# Nanobody mutations at the surface of a Rieske domain protein

A tryptophan, set in a loop between a proline and a histidine, is the most distinctive residue of this site on a Rieske domain-containing protein from Sedentaria. Neighboring strands contribute two methionines, two aromatic residues and several acidic side chains. The binder is a nanobody of 113 residues. All structures and outcomes described here are computed, and none is measured.

Target sequence, possibly one domain of the protein: MADSNWHKVGDVTSLSRRRCHPLYAETNKNDDLVLLFARGQFHAMEAWCSHLGGPLFKGDIEDFQGRPHIMCPWHGYMFDVEKGTNSIGLRQEVFPTKVEEGHVWVQYKCPLKLEPIGR

Starting nanobody: DVQLQASGGGSVQAGGSLRLSCVASQNISIFTTLGWYRQVPGSQRERVALIYLDIKDYAGSVEGRFTISRDNAKNSIYLQMNNLKPEDSAVYYCRAVRFGQYWGQGTQVTVSS

Predicted complex (target, then binder):
């Protein structure tokens, strides 16, 4: 499972220039992820806020209690970028990332793209 | 449509104190996140303090010196700034988040040595 489902999402240098990138799933919108860059590390998480579906890739990364969090722009709920946890029990599923040969990879059930998909 | 009005800035000598206020046009109890940020010209805006679901959190550079608070009855957020240093000089902005994000217009704090 783990090794067979790695998908290349882009160049490390390019992707590290912004804190957030939407990753568009080829299956459907609900499978989209957000790629987060904080403290020199990439993280991948469900793109849509578990509260009411707000777009996390339009949110800000905020330090909170010594750890980076992604803040949903709709209602301001924050999720730990590494753990996906939230102070009131909301949870975003997180997915493994790696950097290999100058590229960022995400372990996920389907391919992911940096450009919007006409769906 | 939430409007935030920031005030309380000014000039003060190092070691002094100021209290910033931010008055909201709506009941502030509805916001998930309330905060103060600051910006020096030419630099990125930085977080100073947050109230997130009643949990207060501070940037390391101001912890122990600054206190964020709110008064729901007055629809107001405050930043009490004690033992001010020249590096605290900046425009301070209040922020509220729910159904979008809202920013105050800023209030200048200038700390002279």
């Amino acid at each position: 499972m783990a090794d067979s489902n790695w998908h290349k999402v882009g160049d490390v240098t390019s992707l590290s220039r912004r804190r957030c990138h939407p990753l568009y799933a080829e299956t459907n919108k609900n499978d989209d992820l957000v790629l987060l860059f904080a403290r020199g590390q990439f993280h991948a998480m469900e793109a849509w806020c578990s509260h009411l579906g707000g777009p996390l890739f339009k949110g800000d990364i905020e330090d909170f209690q010594g750890r980076p969090h992604i803040m949903c722009p709709w209602h301001g709920y924050m999720f730990d970028v590494e753990k996906g946890t939230n102070s009131i029990g909301l949870r975003q599923e997180v997915f493994p990332t790696k950097v290999e040969e100058g590229h960022v990879w995400v372990q996920y059930k389907c391919p992911l793209k940096l450009e919007p998909i006409g769906r | 449509d939430v409007q935030l009005q920031a005030s309380g800035g000014g000039s003060v000598q190092a070691g002094g104190s100021l209290r910033l206020s931010c008055v909201a046009s709506q009941n502030i109890s509805i916001f998930t996140t309330l905060g103060w940020y600051r910006q020096v010209p030419g630099s990125q805006r930085e977080r100073v303090a947050l109230i997130y679901l009643d949990i207060k959190d501070y940037a390391g550079s101001v912890e122990g010196r600054f206190t964020i608070s709110r008064d729901n009855a007055k629809n107001s957020i405050y930043l009490q700034m004690n033992n001010l240093k020249p590096e605290d000089s900046a425009v301070y902005y209040c922020r509220a988040v729910r159904f979008g994000q809202y920013w105050g217009q800023g209030t200048q704090v200038t700390v002279s040595s």

Numbering is sequential along each chain and follows no antibody scheme. Each variant is made from, and compared with, the baseline, meaning the best design so far.

## T32Y+L53I

Computed binding goes down with T32Y+L53I. In the baseline, T32 of CDR1 hydrogen-bonds to the backbone of target H75 and lies against H75, G76 and Y77, while L53 of CDR2 touches target Y77. The variant has no reliable pose. Tyrosine may be too large to sit so near the target backbone, but its effect cannot be separated from that of the isoleucine.

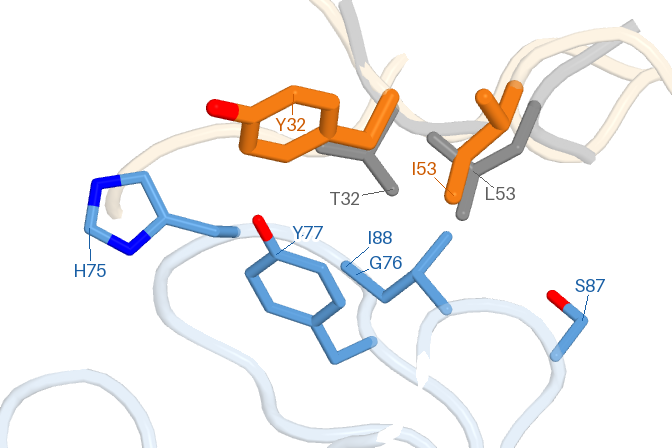
T32Y+L53I is shown near target H75, G76 and Y77, with old side chains in gray, new ones in orange and target residues in blue. Dashes in these pictures mark polar contacts in a single prediction; only those that persist from model to model count as bonds in the text.

## L50R

L50R, in CDR2, leaves predicted affinity about the same. The leucine only grazes target D63, F64 and M78, whereas arginine forms a salt bridge with E62, hydrogen-bonds to the D63 backbone and rests on M78. Binder Q101 also gains contact with target P73.

A positive charge suits this acidic stretch, but binder T33 and R47 lose their hydrogen bonds to the target backbone, and binder D57 leaves target F64. Gains and losses appear to cancel, and leucine stays.

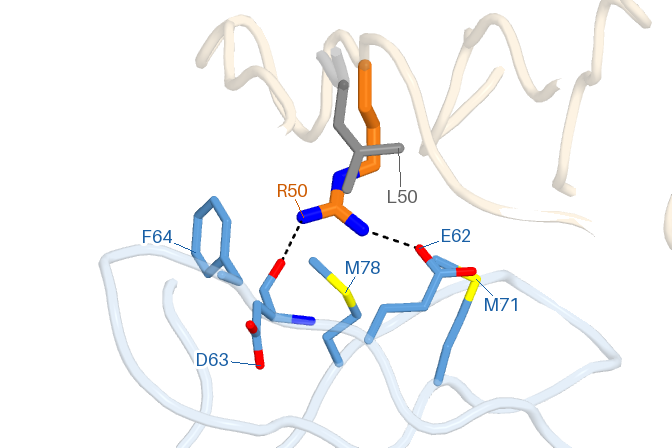
L50R is shown with target E62, D63, F64 and M78.

## D57S

The CDR2 mutation D57S is strongly disfavored by the calculation. The aspartate lies against target F64 and hydrogen-bonds to the backbone of target Q65. Serine may be too short to do both, although the variant cannot be placed with enough confidence to show this.

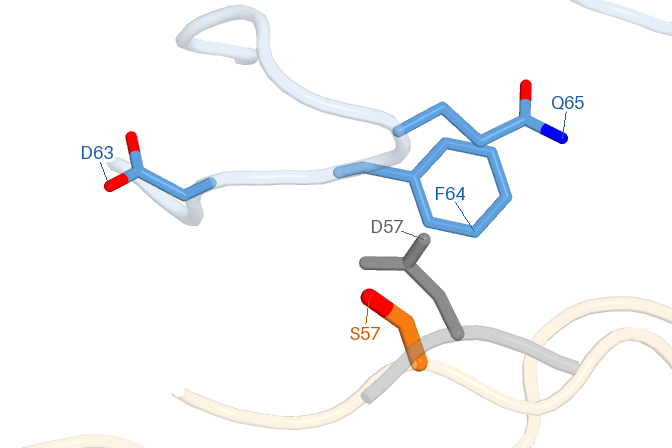
D57S is shown beside target D63, F64 and Q65.

## D57Y

Predicted affinity falls sharply with D57Y. An aromatic ring could in principle stack on target F64, yet no dependable complex emerges. Since both a smaller and a larger residue fare poorly, the position may depend on the particular shape or charge of aspartate, which is retained.

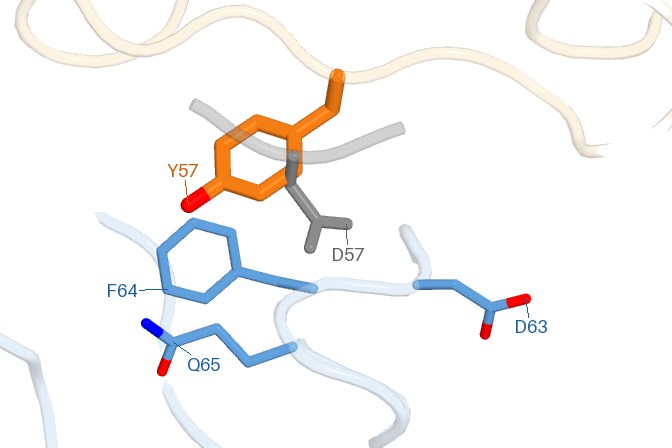
D57Y is shown beside target D63, F64 and Q65.

## Y52G+V97L

Y52G+V97L is far inferior by the score. In CDR2, Y52 spans target F64, Y77 and M78 and hydrogen-bonds to the M78 backbone. In CDR3, V97 covers target M71 and G76.

Glycine removes the entire aromatic side chain, and leucine adds bulk close to the target. Losing the ring is a plausible cause, but the pose is uncertain and neither mutation is tested alone.

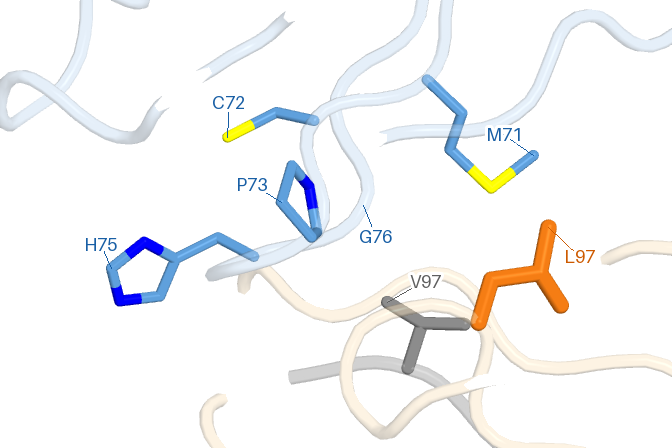
V97L is shown with target M71, P73, H75 and G76.

## T33N

With T33N in CDR1, computed binding goes up. Threonine touches target M71 and hydrogen-bonds to the backbone of target G76. Asparagine keeps a bond to that backbone and shifts its packing onto G76 itself.

Elsewhere, binder L50 meets target M78, and binder V97 and F99 engage target P73, the latter through a backbone hydrogen bond. Binder T32 loses some packing, and binder R95 loses its salt bridge to target D60. The longer amide may let the surrounding loops settle more favorably. T33N enters the baseline.

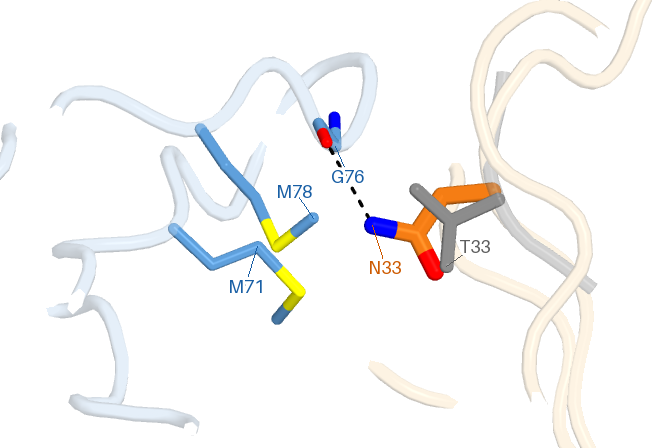
T33N is shown with target M71, G76 and M78.

## Y52F+D57Q

The CDR2 pair Y52F+D57Q is computed to be unfavorable. Phenylalanine preserves the ring contacts with target F64, Y77 and M78 but, lacking a hydroxyl, loses the hydrogen bond to the M78 backbone. Glutamine still touches target F64 and bonds to the Q65 backbone, though it no longer packs against Q65.

Binder Y37, in the framework, also loses its hydrogen bond to target E62. The missing hydroxyl is a reasonable explanation, but D57Q may contribute.

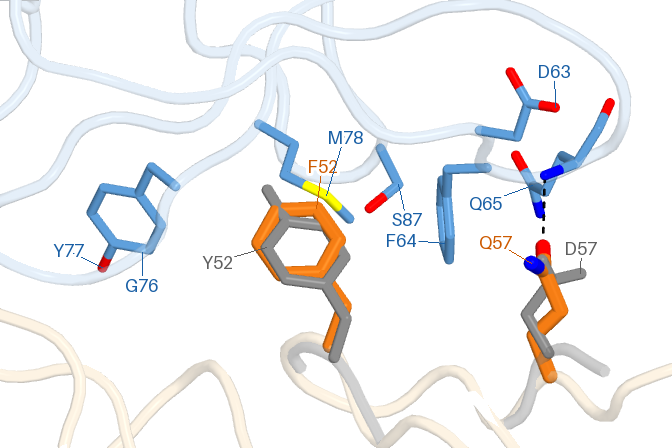
Y52F+D57Q is shown with target F64, Q65, Y77 and M78.

## G100M

Predicted affinity falls when CDR3 carries G100M. The glycine backbone hydrogen-bonds to that of target P73. Methionine loses this bond and only brushes the proline, which suggests that the small size or flexibility of glycine lets the two main chains approach.

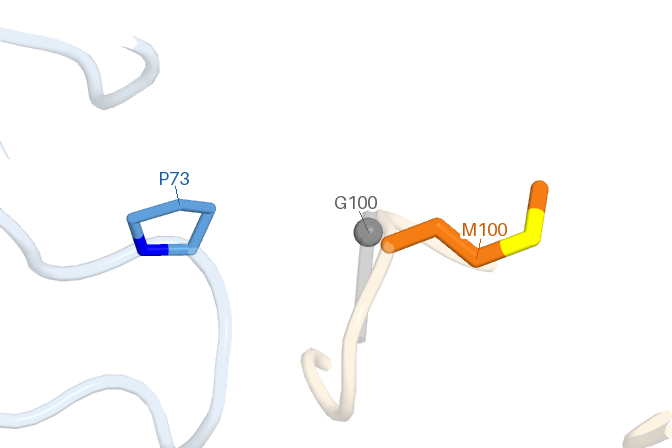
G100M is shown next to target P73.

## R95F

Computed binding goes down steeply with R95F. This CDR3 arginine forms a salt bridge with target E62 and lies along target M71. Phenylalanine might suit the methionine but cannot pair with the carboxylate. The variant yields no trustworthy pose, so the importance of the charge remains an inference.

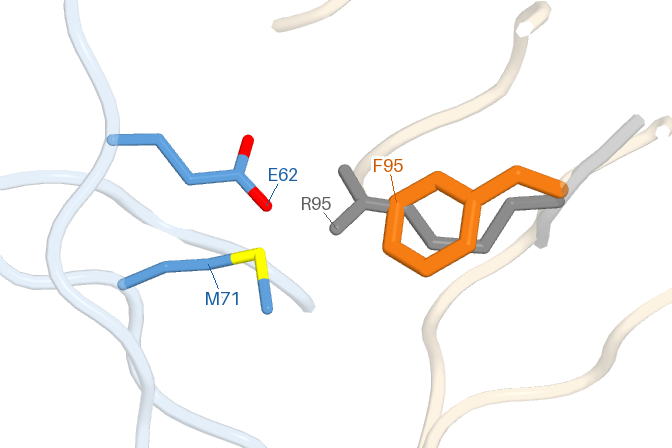
R95F, laid onto the earlier design's pose, is shown with target E62 and M71.

## V97M+F99Q

The CDR3 variant V97M+F99Q is inferior by the score. Methionine retains the valine's contacts with target M71, P73 and G76 and adds H75. Glutamine keeps the backbone bond to target W74 and the contact with H75, but loses the phenylalanine's packing against W74 and its backbone bond to P73.

Binder G100 gains a backbone bond to target W74, while binder L50 and Q101 lose contact with target M78 and M71, respectively. Removing the ring may be the main cost, though this pair does not isolate it.

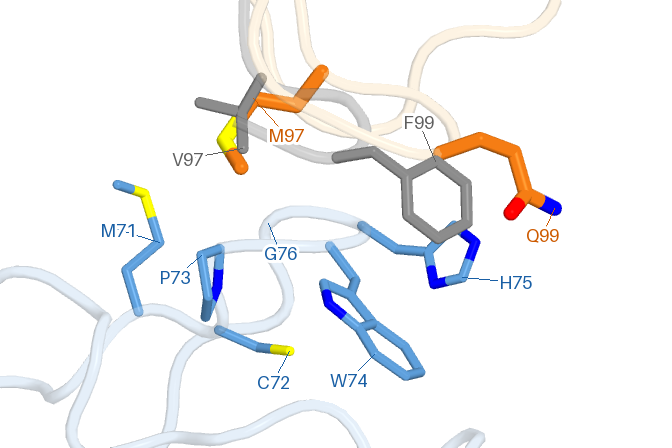
V97M+F99Q is shown with target M71, P73, W74 and H75.

## R98F+F99Y

Predicted affinity rises with R98F+F99Y in CDR3. R98 scarcely reaches the target loop, whereas F98 rests against target H75. Y99 keeps the ring contacts with target W74 and H75 and the backbone bond to W74. It gives up the backbone bond to P73 but gains a hydrogen bond to H75.

Histidine can take part in both aromatic packing and hydrogen bonding, so either mutation could account for the gain. Both join T33N in the baseline.

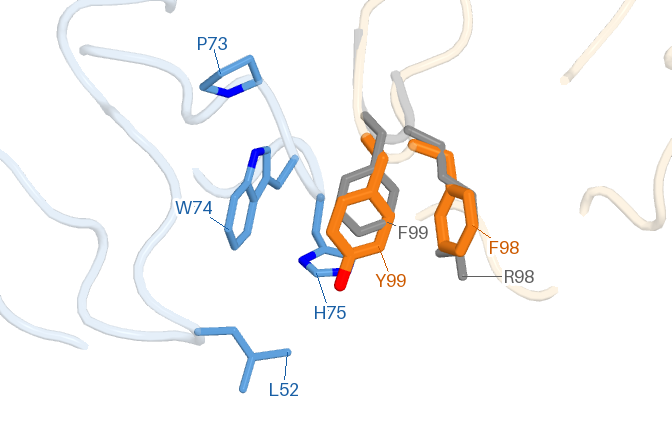
R98F+F99Y is shown with target L52, P73, W74 and H75.

## N33I

N33I is disfavored by the calculation. Isoleucine spreads across target M71, G76 and M78 but cannot make the asparagine's hydrogen bond to the G76 backbone. Binder T32 gains packing and binder R95 regains its bridge to target D60, while binder L50, V97 and Y99 each lose packing. Added nonpolar contact at this CDR1 position apparently does not make up for the polar bond.

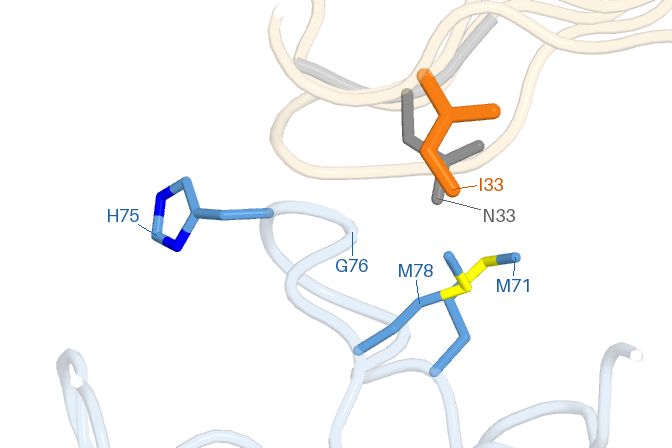
N33I is shown with target M71, H75, G76 and M78.

## D57N

With D57N, computed binding goes down. Asparagine has nearly the shape of aspartate and still touches target F64, but the hydrogen bond to the target Q65 backbone disappears. Binder Y37 also stops packing against target E62. The result suggests that the carboxylate matters here as well as the size.

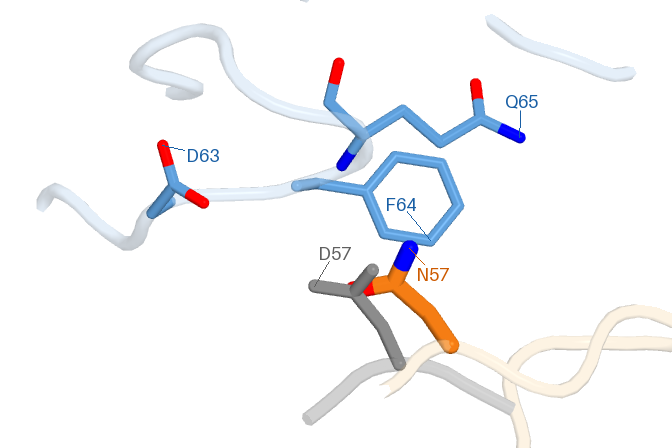
D57N is shown beside target D63, F64 and Q65.

## Q101I

The CDR3 mutation Q101I is favored by the calculation. Glutamine hydrogen-bonds to target D60 and touches target M71. Isoleucine gives up the bond and sits against both M71 and P73. These target residues form a nonpolar patch, and covering it is probably worth more than a polar bond for which water competes. Q101I is carried forward.

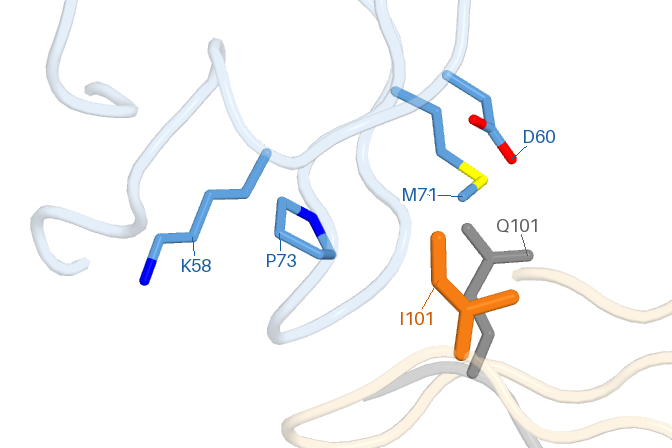
Q101I is shown with target K58, D60, M71 and P73.

## N33D

N33D is computed to be highly unfavorable. The baseline asparagine packs against target G76 and bonds to its backbone, whereas the variant has no well-defined placement. Aspartate is similar in size but cannot donate a side-chain hydrogen bond, as asparagine and threonine can. It would also put a charge near target M71 and M78, which may explain why it costs more than isoleucine does.

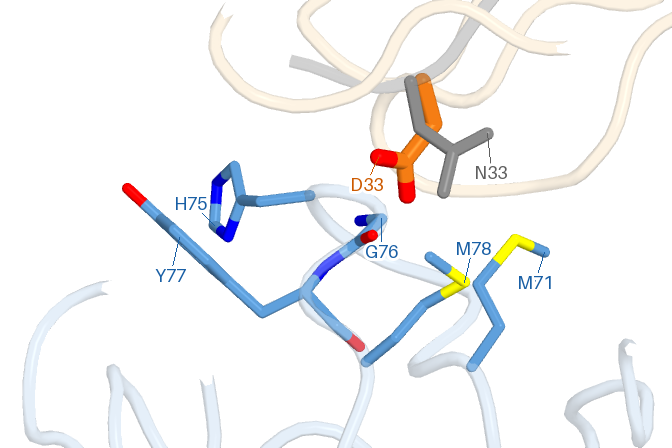
N33D, laid onto the earlier design's pose, is shown with target M71, G76 and M78.

## K56I+V97I

Computed binding is essentially unchanged by K56I+V97I. Position 56 in CDR2 makes no consistent target contact with either side chain. In CDR3, I97 keeps the valine's contacts with target M71, P73 and G76 and adds H75.

Binder R47 gains a salt bridge to target E62, and binder L53 meets target Y77. Against this, binder L50 leaves target M78 and binder D57 loses its bond to target Q65, so that bond alone may not explain the preference for aspartate. Neither mutation is kept.

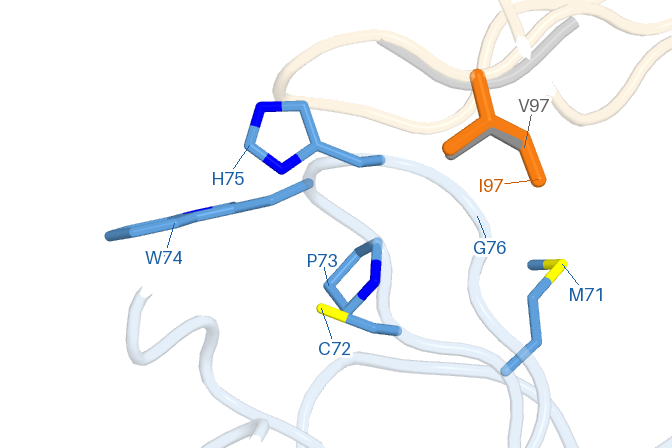
V97I is shown with target M71, P73, H75 and G76.

## Y99R

Predicted affinity falls with Y99R. Arginine preserves the backbone hydrogen bond to target W74 but loses the tyrosine's packing against W74 and H75, along with its bond to H75. In line with the earlier variant containing glutamine here, this CDR3 position appears to prefer an aromatic ring.

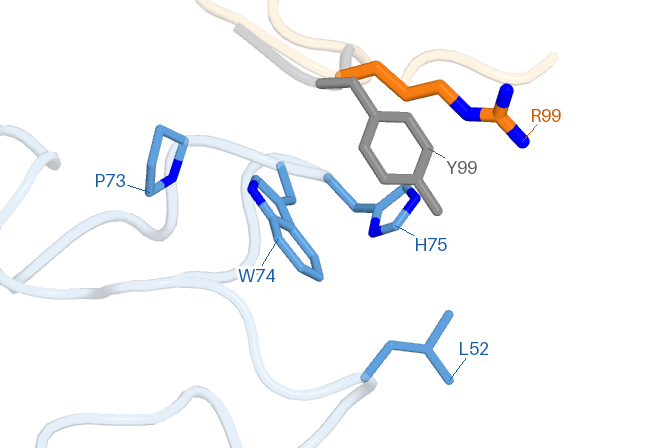
Y99R is shown with target L52, P73, W74 and H75.

## Final design: T33N+R98F+F99Y+Q101I

The best design carries T33N+R98F+F99Y+Q101I. It is far superior to the starting nanobody by the score, and its interface is predicted with confidence.

Final sequence: DVQLQASGGGSVQAGGSLRLSCVASQNISIFTNLGWYRQVPGSQRERVALIYLDIKDYAGSVEGRFTISRDNAKNSIYLQMNNLKPEDSAVYYCRAVFYGIYWGQGTQVTVSS

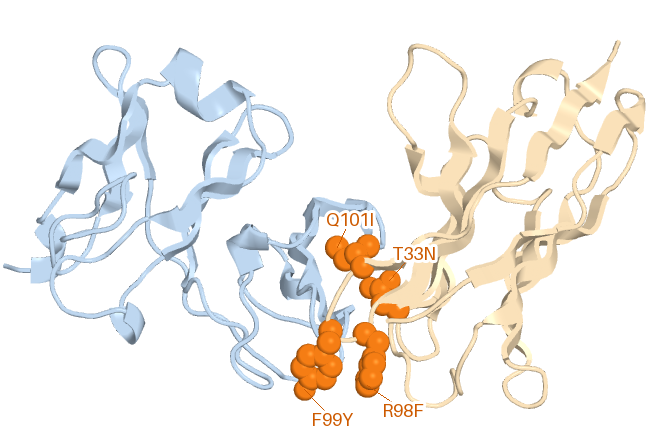
The whole final complex is shown with the target in pale blue, the binder in pale orange and the side chains that differ from the start as orange spheres.

## What the predictions favor

Along the target loop from P73 to H75, the predictions favor a CDR3 that pairs backbone to backbone and covers the rings. Glycine suits binder position 100, and aromatic residues suit 98 and 99, although F98 and Y99 are introduced only together. The adjoining patch of target M71 and P73 favors nonpolar side chains, with isoleucine at binder position 101 and valine, or possibly isoleucine, at 97.

The remaining contacts favor specific polar groups. Binder position 33 does best with a neutral amide directed at the target G76 backbone. Binder Y52 combines packing on target F64, Y77 and M78 with a hydrogen bond to the backbone, and binder D57, beside target F64 and Q65, is preferred over every replacement tried. Binder R95 and Y37 meet target E62.

The changes most clearly to avoid, by these predictions, are a negative charge at binder position 33, serine or tyrosine at 57, phenylalanine in place of R95, and the pair Y52G+V97L. Smaller penalties accompany isoleucine at 33, bulk at 100 and loss of the ring at 99. New contacts do not necessarily raise predicted affinity when existing ones are lost in exchange.